Client: The target is a DUF6877 family protein from Bacillus: DKKSTQGSRKLQKQHLLIFEQNSYLKEKSENMDELNKIAHLLPFEVLTDIKSRLTDWIASGGSWDDPYIKQQFRYAKRVAERMEEMKNDKH

The starting antibody Fv, numbered sequentially along each chain, is: VH: QVQLVQSGAEVKKPGASVKVSCKAFGYTFTDHLMHWVRQAPGQGLEWVGWISPYSGRTNYAQKFQGRVTMTRDTSISTAYMELSRLRSDDTAVYYCARPGDDTYGLAIWGQGTMVTVSS VL: DIQMTQSPSSVSASVGDRVTIACRASESVGFDVNWYQQRPGKAPQLLIYAFNFLHSGVPSRFSGSGSGTDFTLTINSLQPEDFATYYCQQGRKFPHTFGGGTKLEIK

Co-folded model of the target and the binder:
């Protein structure tokens, strides 16, 4: 009773487009590059949440240099790893 | 071992101020936001705010705006929370806490500091 | 601020029972709900983050579910050490508000 892989690919494409549109700040593109590499592995809700947290941080005057930013990427990486592990375990 | 160690219990009169310290061990102090959470006797958890030890930036719950000041001293890996113009309903255990390395959940907590405000 | 409404405020149960605790957010928090266990006289301990990921060392009898505004914590086969108060917390927006707590008592 699992979702179609067709629907999952569409959501992943939307995830990538959202991040590409929000990564226009050149100095910070290296941080976004790491996230973009794994964005397709993340549930849409997680990706949206990370985007919202990053947007709120910057909008409130926070710096891209703050380790808070790196923590968002560590969280994303952990979720992506667990999603991959769950796929391999469900054989 | 990752650990947060807080200063000892305080007894204060209404109108006074209290400053609670939270010393970090076993990790790079500037890598994580430090949150402050309080708990009045017999009641639930209440978020007070956070400080970025990296930048010194803060974010406070609206209820505490104007009465709370969070600071840090990176040379001794210590965060501080000062609450002024104390009232009896500020009586609570005050905790510092930080997120886990790869989660937003508060994985590491100090032991708590009891602050009692009584006349 | 996002309100987190937790129910029930207390529950009595026996060892071996299945217990479910609910938490509702006043607006969507996506998957950003954490659950904590607090034993009397102790600091809270993280149980679950991102609604259903178990924190290191947490027994598998604990599980979380939900999304958006409605979340649950389930304890399968309740053990004596599970007697504690449980809190949900949303992590989507500051302030990261907590629910009011659910005290789990042994019958």
């Amino acid at each position: 009773d699992k979702k179609s892989t067709q629907g999952s690919r569409k959501l992943q494409k939307q995830h990538l487009l959202i991040f590409e549109q929000n990564s226009y700040l050149k100095e910070k593109s290296e941080n976004m590059d790491e996230l973009n590499k794994i964005a397709h592995l993340l549930p849409f809700e997680v990706l949206t949440d990370i985007k919202s947290r990053l947007t709120d941080w910057i909008a409130s005057g926070g710096s891209w240099d703050d380790p808070y930013i790196k923590q968002q990427f560590r969280y994303a990486k952990r979720v992506a790893e667990r999603m991959e592990e769950m796929k391999n375990d469900k054989h | 071992q990752v650990q947060l160690v807080q200063s000892g219990a305080e007894v204060k009169k209404p109108g006074a101020s209290v400053k609670v310290s939270c010393k970090a061990f076993g990790y790079t102090f500037t890598d994580h936001l430090m949150h402050w959470v309080r708990q009045a006797p017999g009641q639930g958890l209440e978020w007070v705010g956070w400080i970025s030890p990296y930048s010194g930036r803060t974010n406070y719950a609206q209820k505490f705006q104007g009465r709370v000041t969070m600071t840090r001293d990176t040379s001794i890996s210590t965060a501080y929370m000062e609450l002024s113009r104390l009232r009896s309903d500020d009586t609570a255990v005050y905790y510092c806490a930080r997120p886990g390395d790869d989660t937003y959940g508060l994985a590491i907590w100090g032991q708590g500091t009891m602050v009692t405000v009584s006349s | 601020d996002i309100q987190m409404t937790q129910s029930p405020s207390s529950v009595s149960a026996s060892v071996g029972d299945r217990v479910t605790i609910a938490c509702r957010a006043s607006e969507s928090v996506g998957f950003d709900v954490n659950w904590y266990q607090q034993r009397p006289g102790k600091a809270p301990q993280l149980l679950i983050y991102a609604f259903n990921f178990l924190h290191s060392g947490v027994p598998s009898r604990f599980s979380g579910s939900g999304s958006g505004t409605d979340f649950t914590l389930t304890i399968n086969s309740l053990q004596p050490e599970d007697f504690a108060t449980y809190y949900c917390q949303q992590g989507r927006k500051f302030p990261h508000t907590f629910g009011g707590g659910t005290k789990l008592e042994i019958k």

Consultant: All structures and binding effects here are computed predictions, not measurements.

Client: What does heavy W50S + Y54A + S55A do?

Consultant: Heavy Trp50 rests against target Trp57, heavy Tyr54 covers target Asp65, Asp66 and Pro67, and heavy Ser55 grazes that Asp66. The variant ranks worse. Heavy Ser50 makes no lasting contact and heavy Ala54 reaches only target Pro67, so lost aromatic packing is a likely cause.

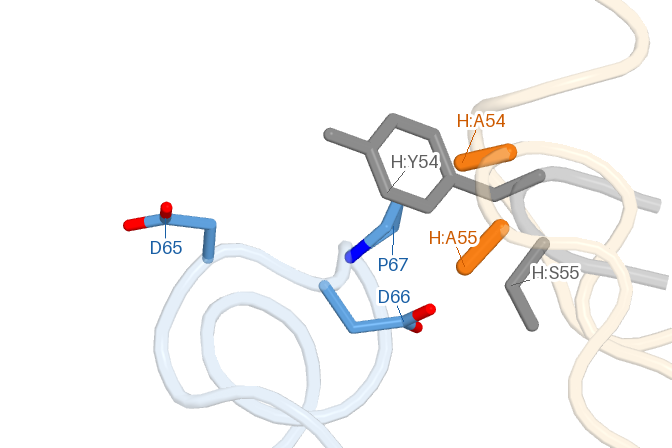
Heavy Y54A + S55A near target Asp65, Asp66 and Pro67, with old side chains gray, new ones orange and target residues blue. In every panel, a dashed line is a polar contact in that particular model; the text goes by what most predictions agree on, which may be fewer bonds.

Client: And heavy S55H + heavy R57T + light G91Q?

Consultant: Heavy Ser55 skims target Asp66, heavy Arg57 hydrogen-bonds to target Ser60, and the light Gly91 backbone bonds to target Arg53. Predicted affinity falls sharply. No reliable pose emerges, leaving the cause unclear.

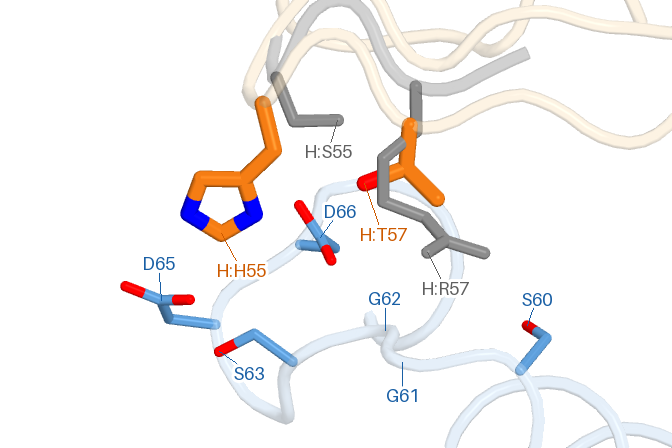
Heavy R57T + S55H near target Ser60, Gly61, Gly62 and Asp66.

Client: What about heavy Y54K?

Consultant: This replaces the ring lying across target Asp65, Asp66 and Pro67, and is predicted to destabilize the complex. Lysine forms a salt bridge and a backbone hydrogen bond with target Asp65, but broad packing apparently suits this acidic loop better than a charge pair.

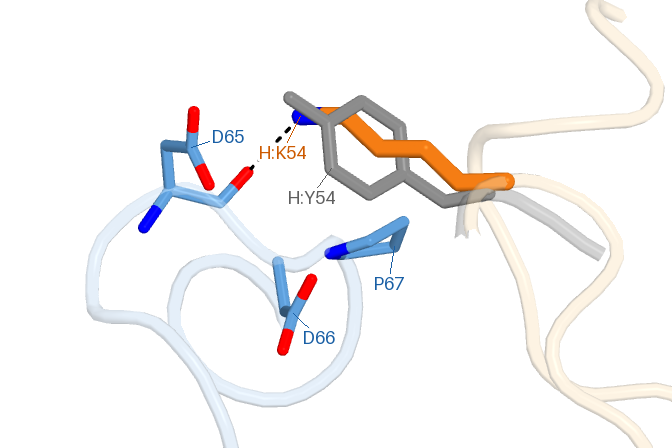
Heavy Y54K beside target Asp65, Asp66 and Pro67.

Client: How does heavy S52T fare?

Consultant: Heavy Ser52 hydrogen-bonds to target Asp66. The substitution is predicted to be harmful. That bond disappears, as does the one from heavy Arg57 to the target Ser60 backbone. Threonine's extra methyl may misalign the hydroxyl.

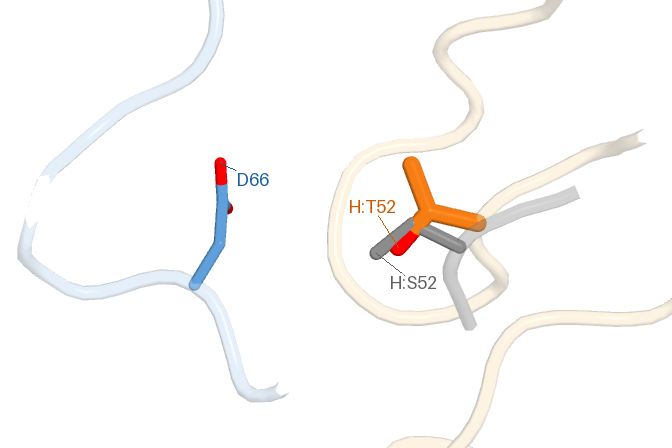
Heavy S52T beside target Asp66.

Client: What happens with heavy D31F + heavy L33W + light F53D?

Consultant: Heavy Asp31 brushes target Pro67 and Arg74, heavy Leu33 sits against target Trp57 and Tyr68, and light Phe53 against target Val79 and Arg82. The variant ranks far worse, with no dependable pose. Crowding at heavy 33 or lost packing at light 53 could contribute.

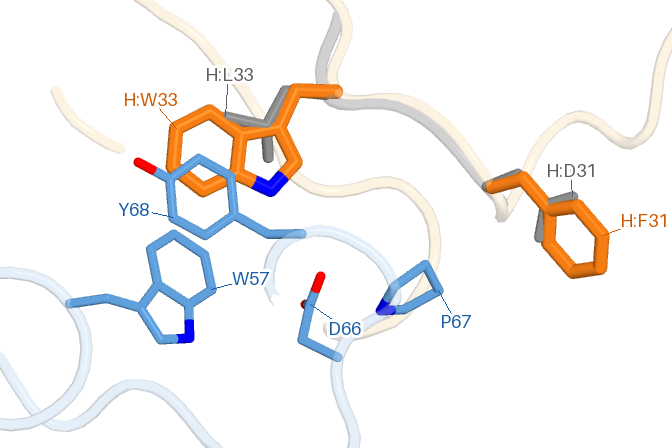
Heavy L33W + D31F, overlaid on the parent's pose, near target Trp57, Pro67 and Tyr68.

Client: And heavy D101I?

Consultant: Heavy Asp101 bonds through its backbone to target Arg74. The substitution is predicted to be harmless, without benefit. Isoleucine keeps the bond and adds packing on that arginine, suggesting the negative charge is dispensable.

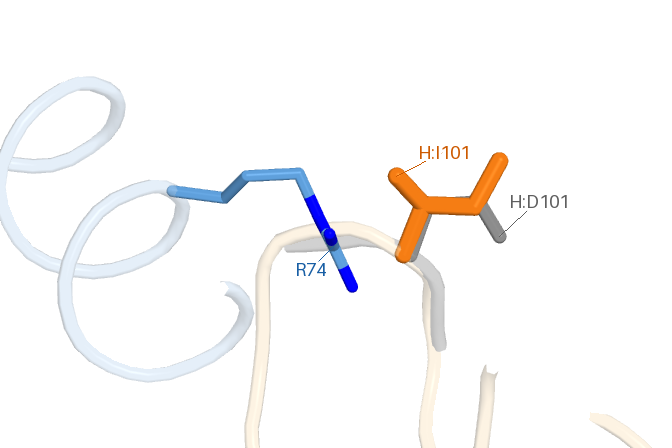
Heavy D101I beside target Arg74.

Client: What of heavy D31W + S52R + Y104W?

Consultant: Heavy Asp31 is peripheral, heavy Ser52 bonds to target Asp66, and heavy Tyr104 lies against target Arg53, Gln72 and Tyr75, hydrogen-bonding to the first two. The set is predicted to destabilize the complex greatly. All three side chains grow, so crowding is plausible, but there is no trustworthy pose to inspect.

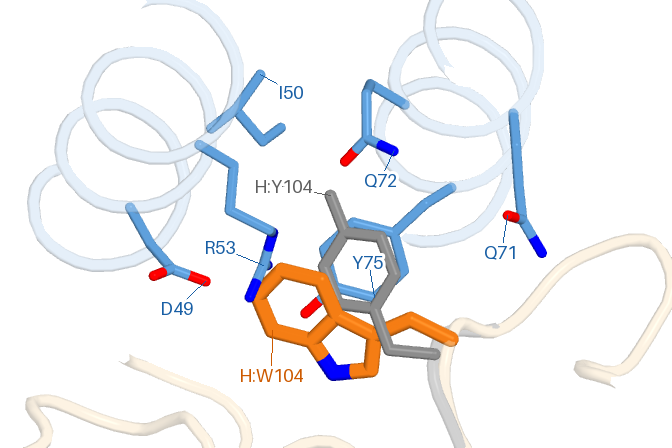
Heavy Y104W, overlaid on the parent's pose, among target Arg53, Gln72 and Tyr75.

Client: What does heavy T103H do?

Consultant: Heavy Thr103 makes a backbone hydrogen bond to target Gln71. Predicted affinity rises, and this variant replaces the start as the parent sequence. Histidine makes the same bond, so the contacts leave the gain unexplained.

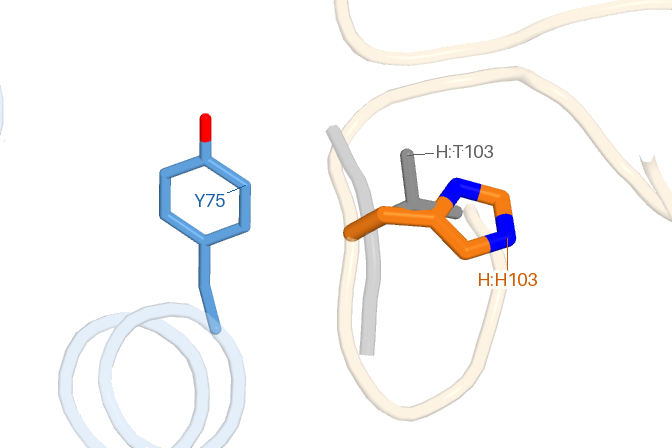
Heavy T103H beside target Tyr75.

Client: And heavy H103T + light F31Y + light F94Y?

Consultant: Heavy His103 bonds to target Gln71, light Phe31 covers target Pro43, Glu45 and Val46, and light Phe94 grazes target Tyr68. The variant ranks worse. The backbone bond persists, light Tyr31 trades target Glu45 for Met83, and light Tyr94 stays marginal. Undoing the helpful histidine probably contributes.

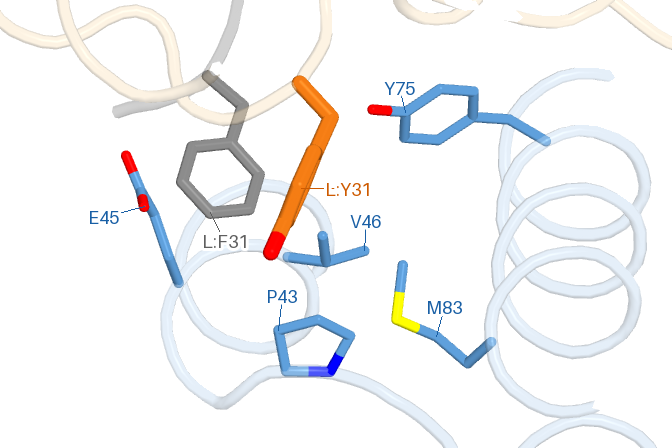
Light F31Y near target Pro43, Glu45, Val46 and Met83.

Client: How about heavy H32Y + light D32N + light N52D?

Consultant: Heavy His32 skims target Gln71 and Arg74, and light Asn52 skims target Arg82. Light Asp32 pairs with target Arg53 but sits near the like-charged target Asp49. Predicted affinity holds about level. Light Asn32 loses the salt bridge and rests on target Asp49, while light Asp52 gains a bridge to target Arg82. These changes may offset one another.

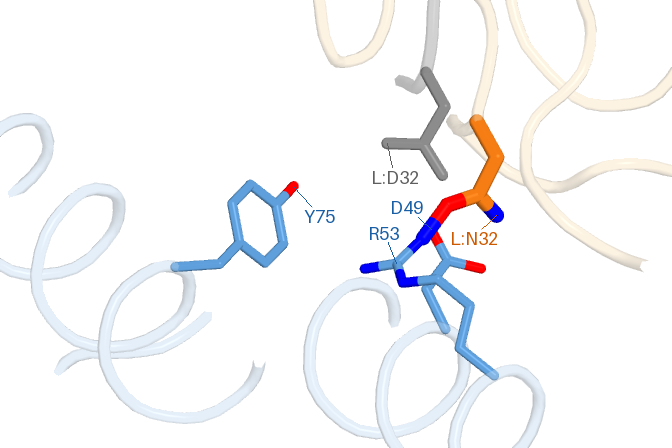
Light D32N near target Asp49, Arg53 and Tyr75.

Client: What about light F31Y alone?

Consultant: The phenylalanine lies on target Pro43, Glu45 and Val46. The variant ranks about the same. Tyrosine keeps those contacts, so the ring seems to matter more than the hydroxyl.

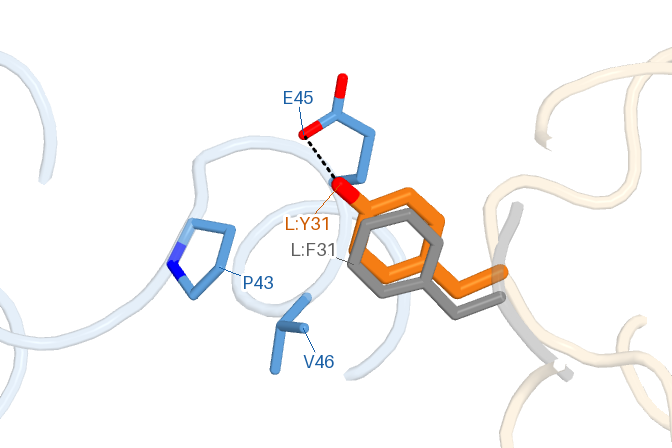
Light F31Y beside target Pro43, Glu45 and Val46.

Client: And heavy D31E + heavy Y104N + light N52E?

Consultant: Heavy Asp31 and light Asn52 only brush target Pro67 and Arg82, respectively, whereas heavy Tyr104 engages target Arg53, Gln72 and Tyr75. Predicted affinity is essentially unchanged. Both glutamates remain marginal, and heavy Asn104 hydrogen-bonds to target Tyr68 and Gln72, perhaps compensating for the missing ring.

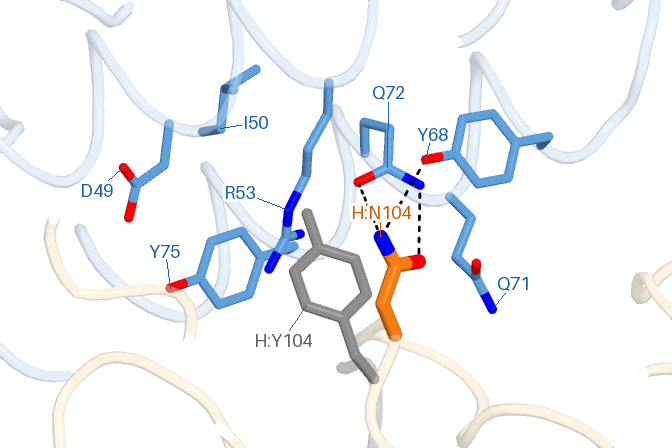
Heavy Y104N among target Arg53, Tyr68, Gln72 and Tyr75.

Client: What happens with heavy H32L + heavy S52N + light V33L?

Consultant: Heavy His32 lightly meets target Gln71 and Arg74, heavy Ser52 bonds to target Asp66, and light Val33 has no lasting target contact. The combination is predicted to stabilize the complex and becomes the parent sequence. Heavy Leu32 settles against target Gln71, heavy Asn52 bonds to target Asp66 while reaching target Trp57, and light Leu33 stays off the interface. Added packing with the bond preserved may explain the gain, though no substitution can be credited alone.

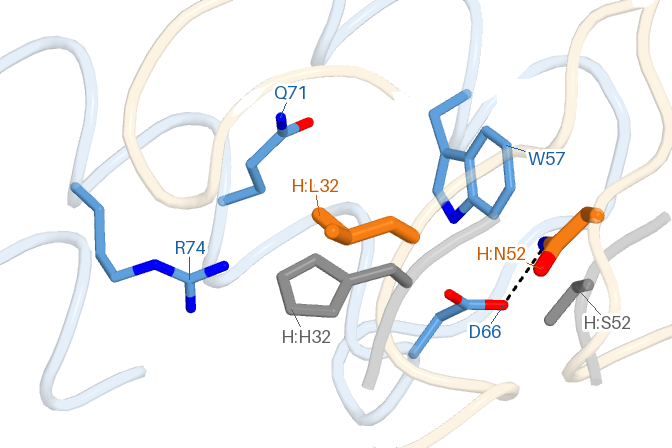
Heavy S52N + H32L near target Trp57, Asp66, Gln71 and Arg74.

Client: How does light F31Y fare in this parent sequence?

Consultant: Light Phe31 now touches target Pro43 and Val46. The substitution is predicted to be neutral and is not kept. Tyrosine covers the same residues, its hydroxyl apparently adding little.

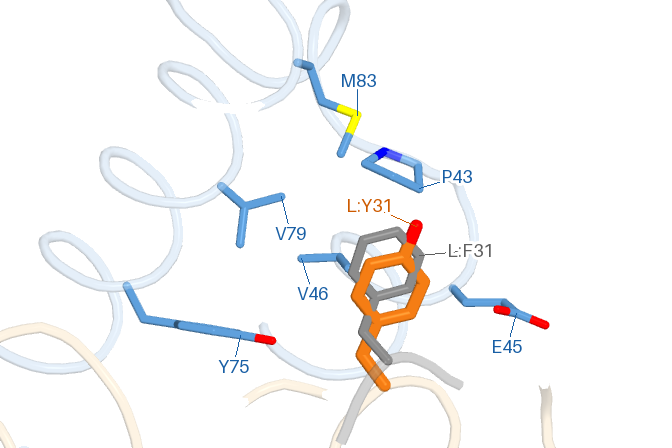
Light F31Y near target Pro43, Val46 and Met83.

Client: And heavy N52W?

Consultant: Heavy Asn52 touches target Trp57 and hydrogen-bonds to target Asp66. Predicted affinity falls. Tryptophan contacts both but loses the bond, and heavy Tyr54 loses its packing on that aspartate. As with threonine, the missing hydrogen bond is a likely cause.

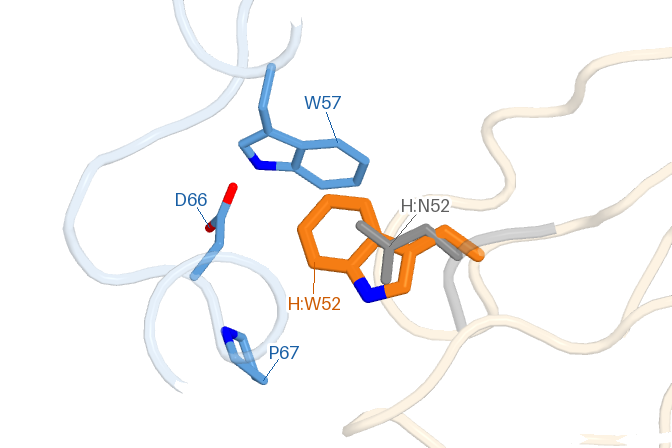
Heavy N52W beside target Trp57, Asp66 and Pro67.

Client: Which design ranks best overall?

Consultant: The one carrying heavy H32L + heavy S52N + heavy T103H + light V33L. It ranks far better than the start, with a confidently predicted interface: VH: QVQLVQSGAEVKKPGASVKVSCKAFGYTFTDLLMHWVRQAPGQGLEWVGWINPYSGRTNYAQKFQGRVTMTRDTSISTAYMELSRLRSDDTAVYYCARPGDDHYGLAIWGQGTMVTVSS VL: DIQMTQSPSSVSASVGDRVTIACRASESVGFDLNWYQQRPGKAPQLLIYAFNFLHSGVPSRFSGSGSGTDFTLTINSLQPEDFATYYCQQGRKFPHTFGGGTKLEIK

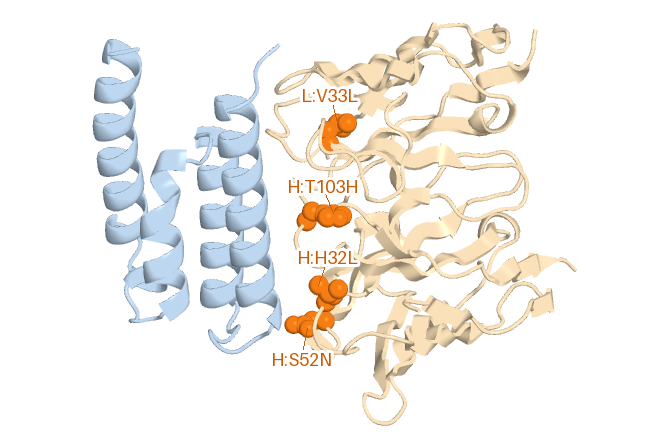
The final complex, with the target pale blue, the binder pale orange and side chains that differ from the start as orange spheres.

Client: So what does this target want from a binder?

Consultant: At the target's acidic loop, the predictions favor a compact hydrogen-bond donor at heavy 52, asparagine or serine, for target Asp66, and tyrosine at heavy 54 over target Asp66 and Pro67. Nearby, they retain heavy Trp50 on target Trp57, heavy Leu33 on target Tyr68 and heavy Arg57 bonded to target Ser60.

Along the helices, they favor histidine at heavy 103 and, within its combination, leucine at heavy 32. The backbone of heavy 100, 101 and 103 holds target Gln71 and Arg74. Rings at light 31 and 53 cover target Val46 and Val79, respectively, while light Asp32 and Arg92 complement target Arg53 and Asp49. There seems to be latitude for isoleucine at heavy 101, tyrosine at light 31 and, at least in combination, asparagine at heavy 104.

The predictions argue against threonine or tryptophan at heavy 52, trading the heavy 54 ring for a positive charge, and introducing several bulky side chains at once.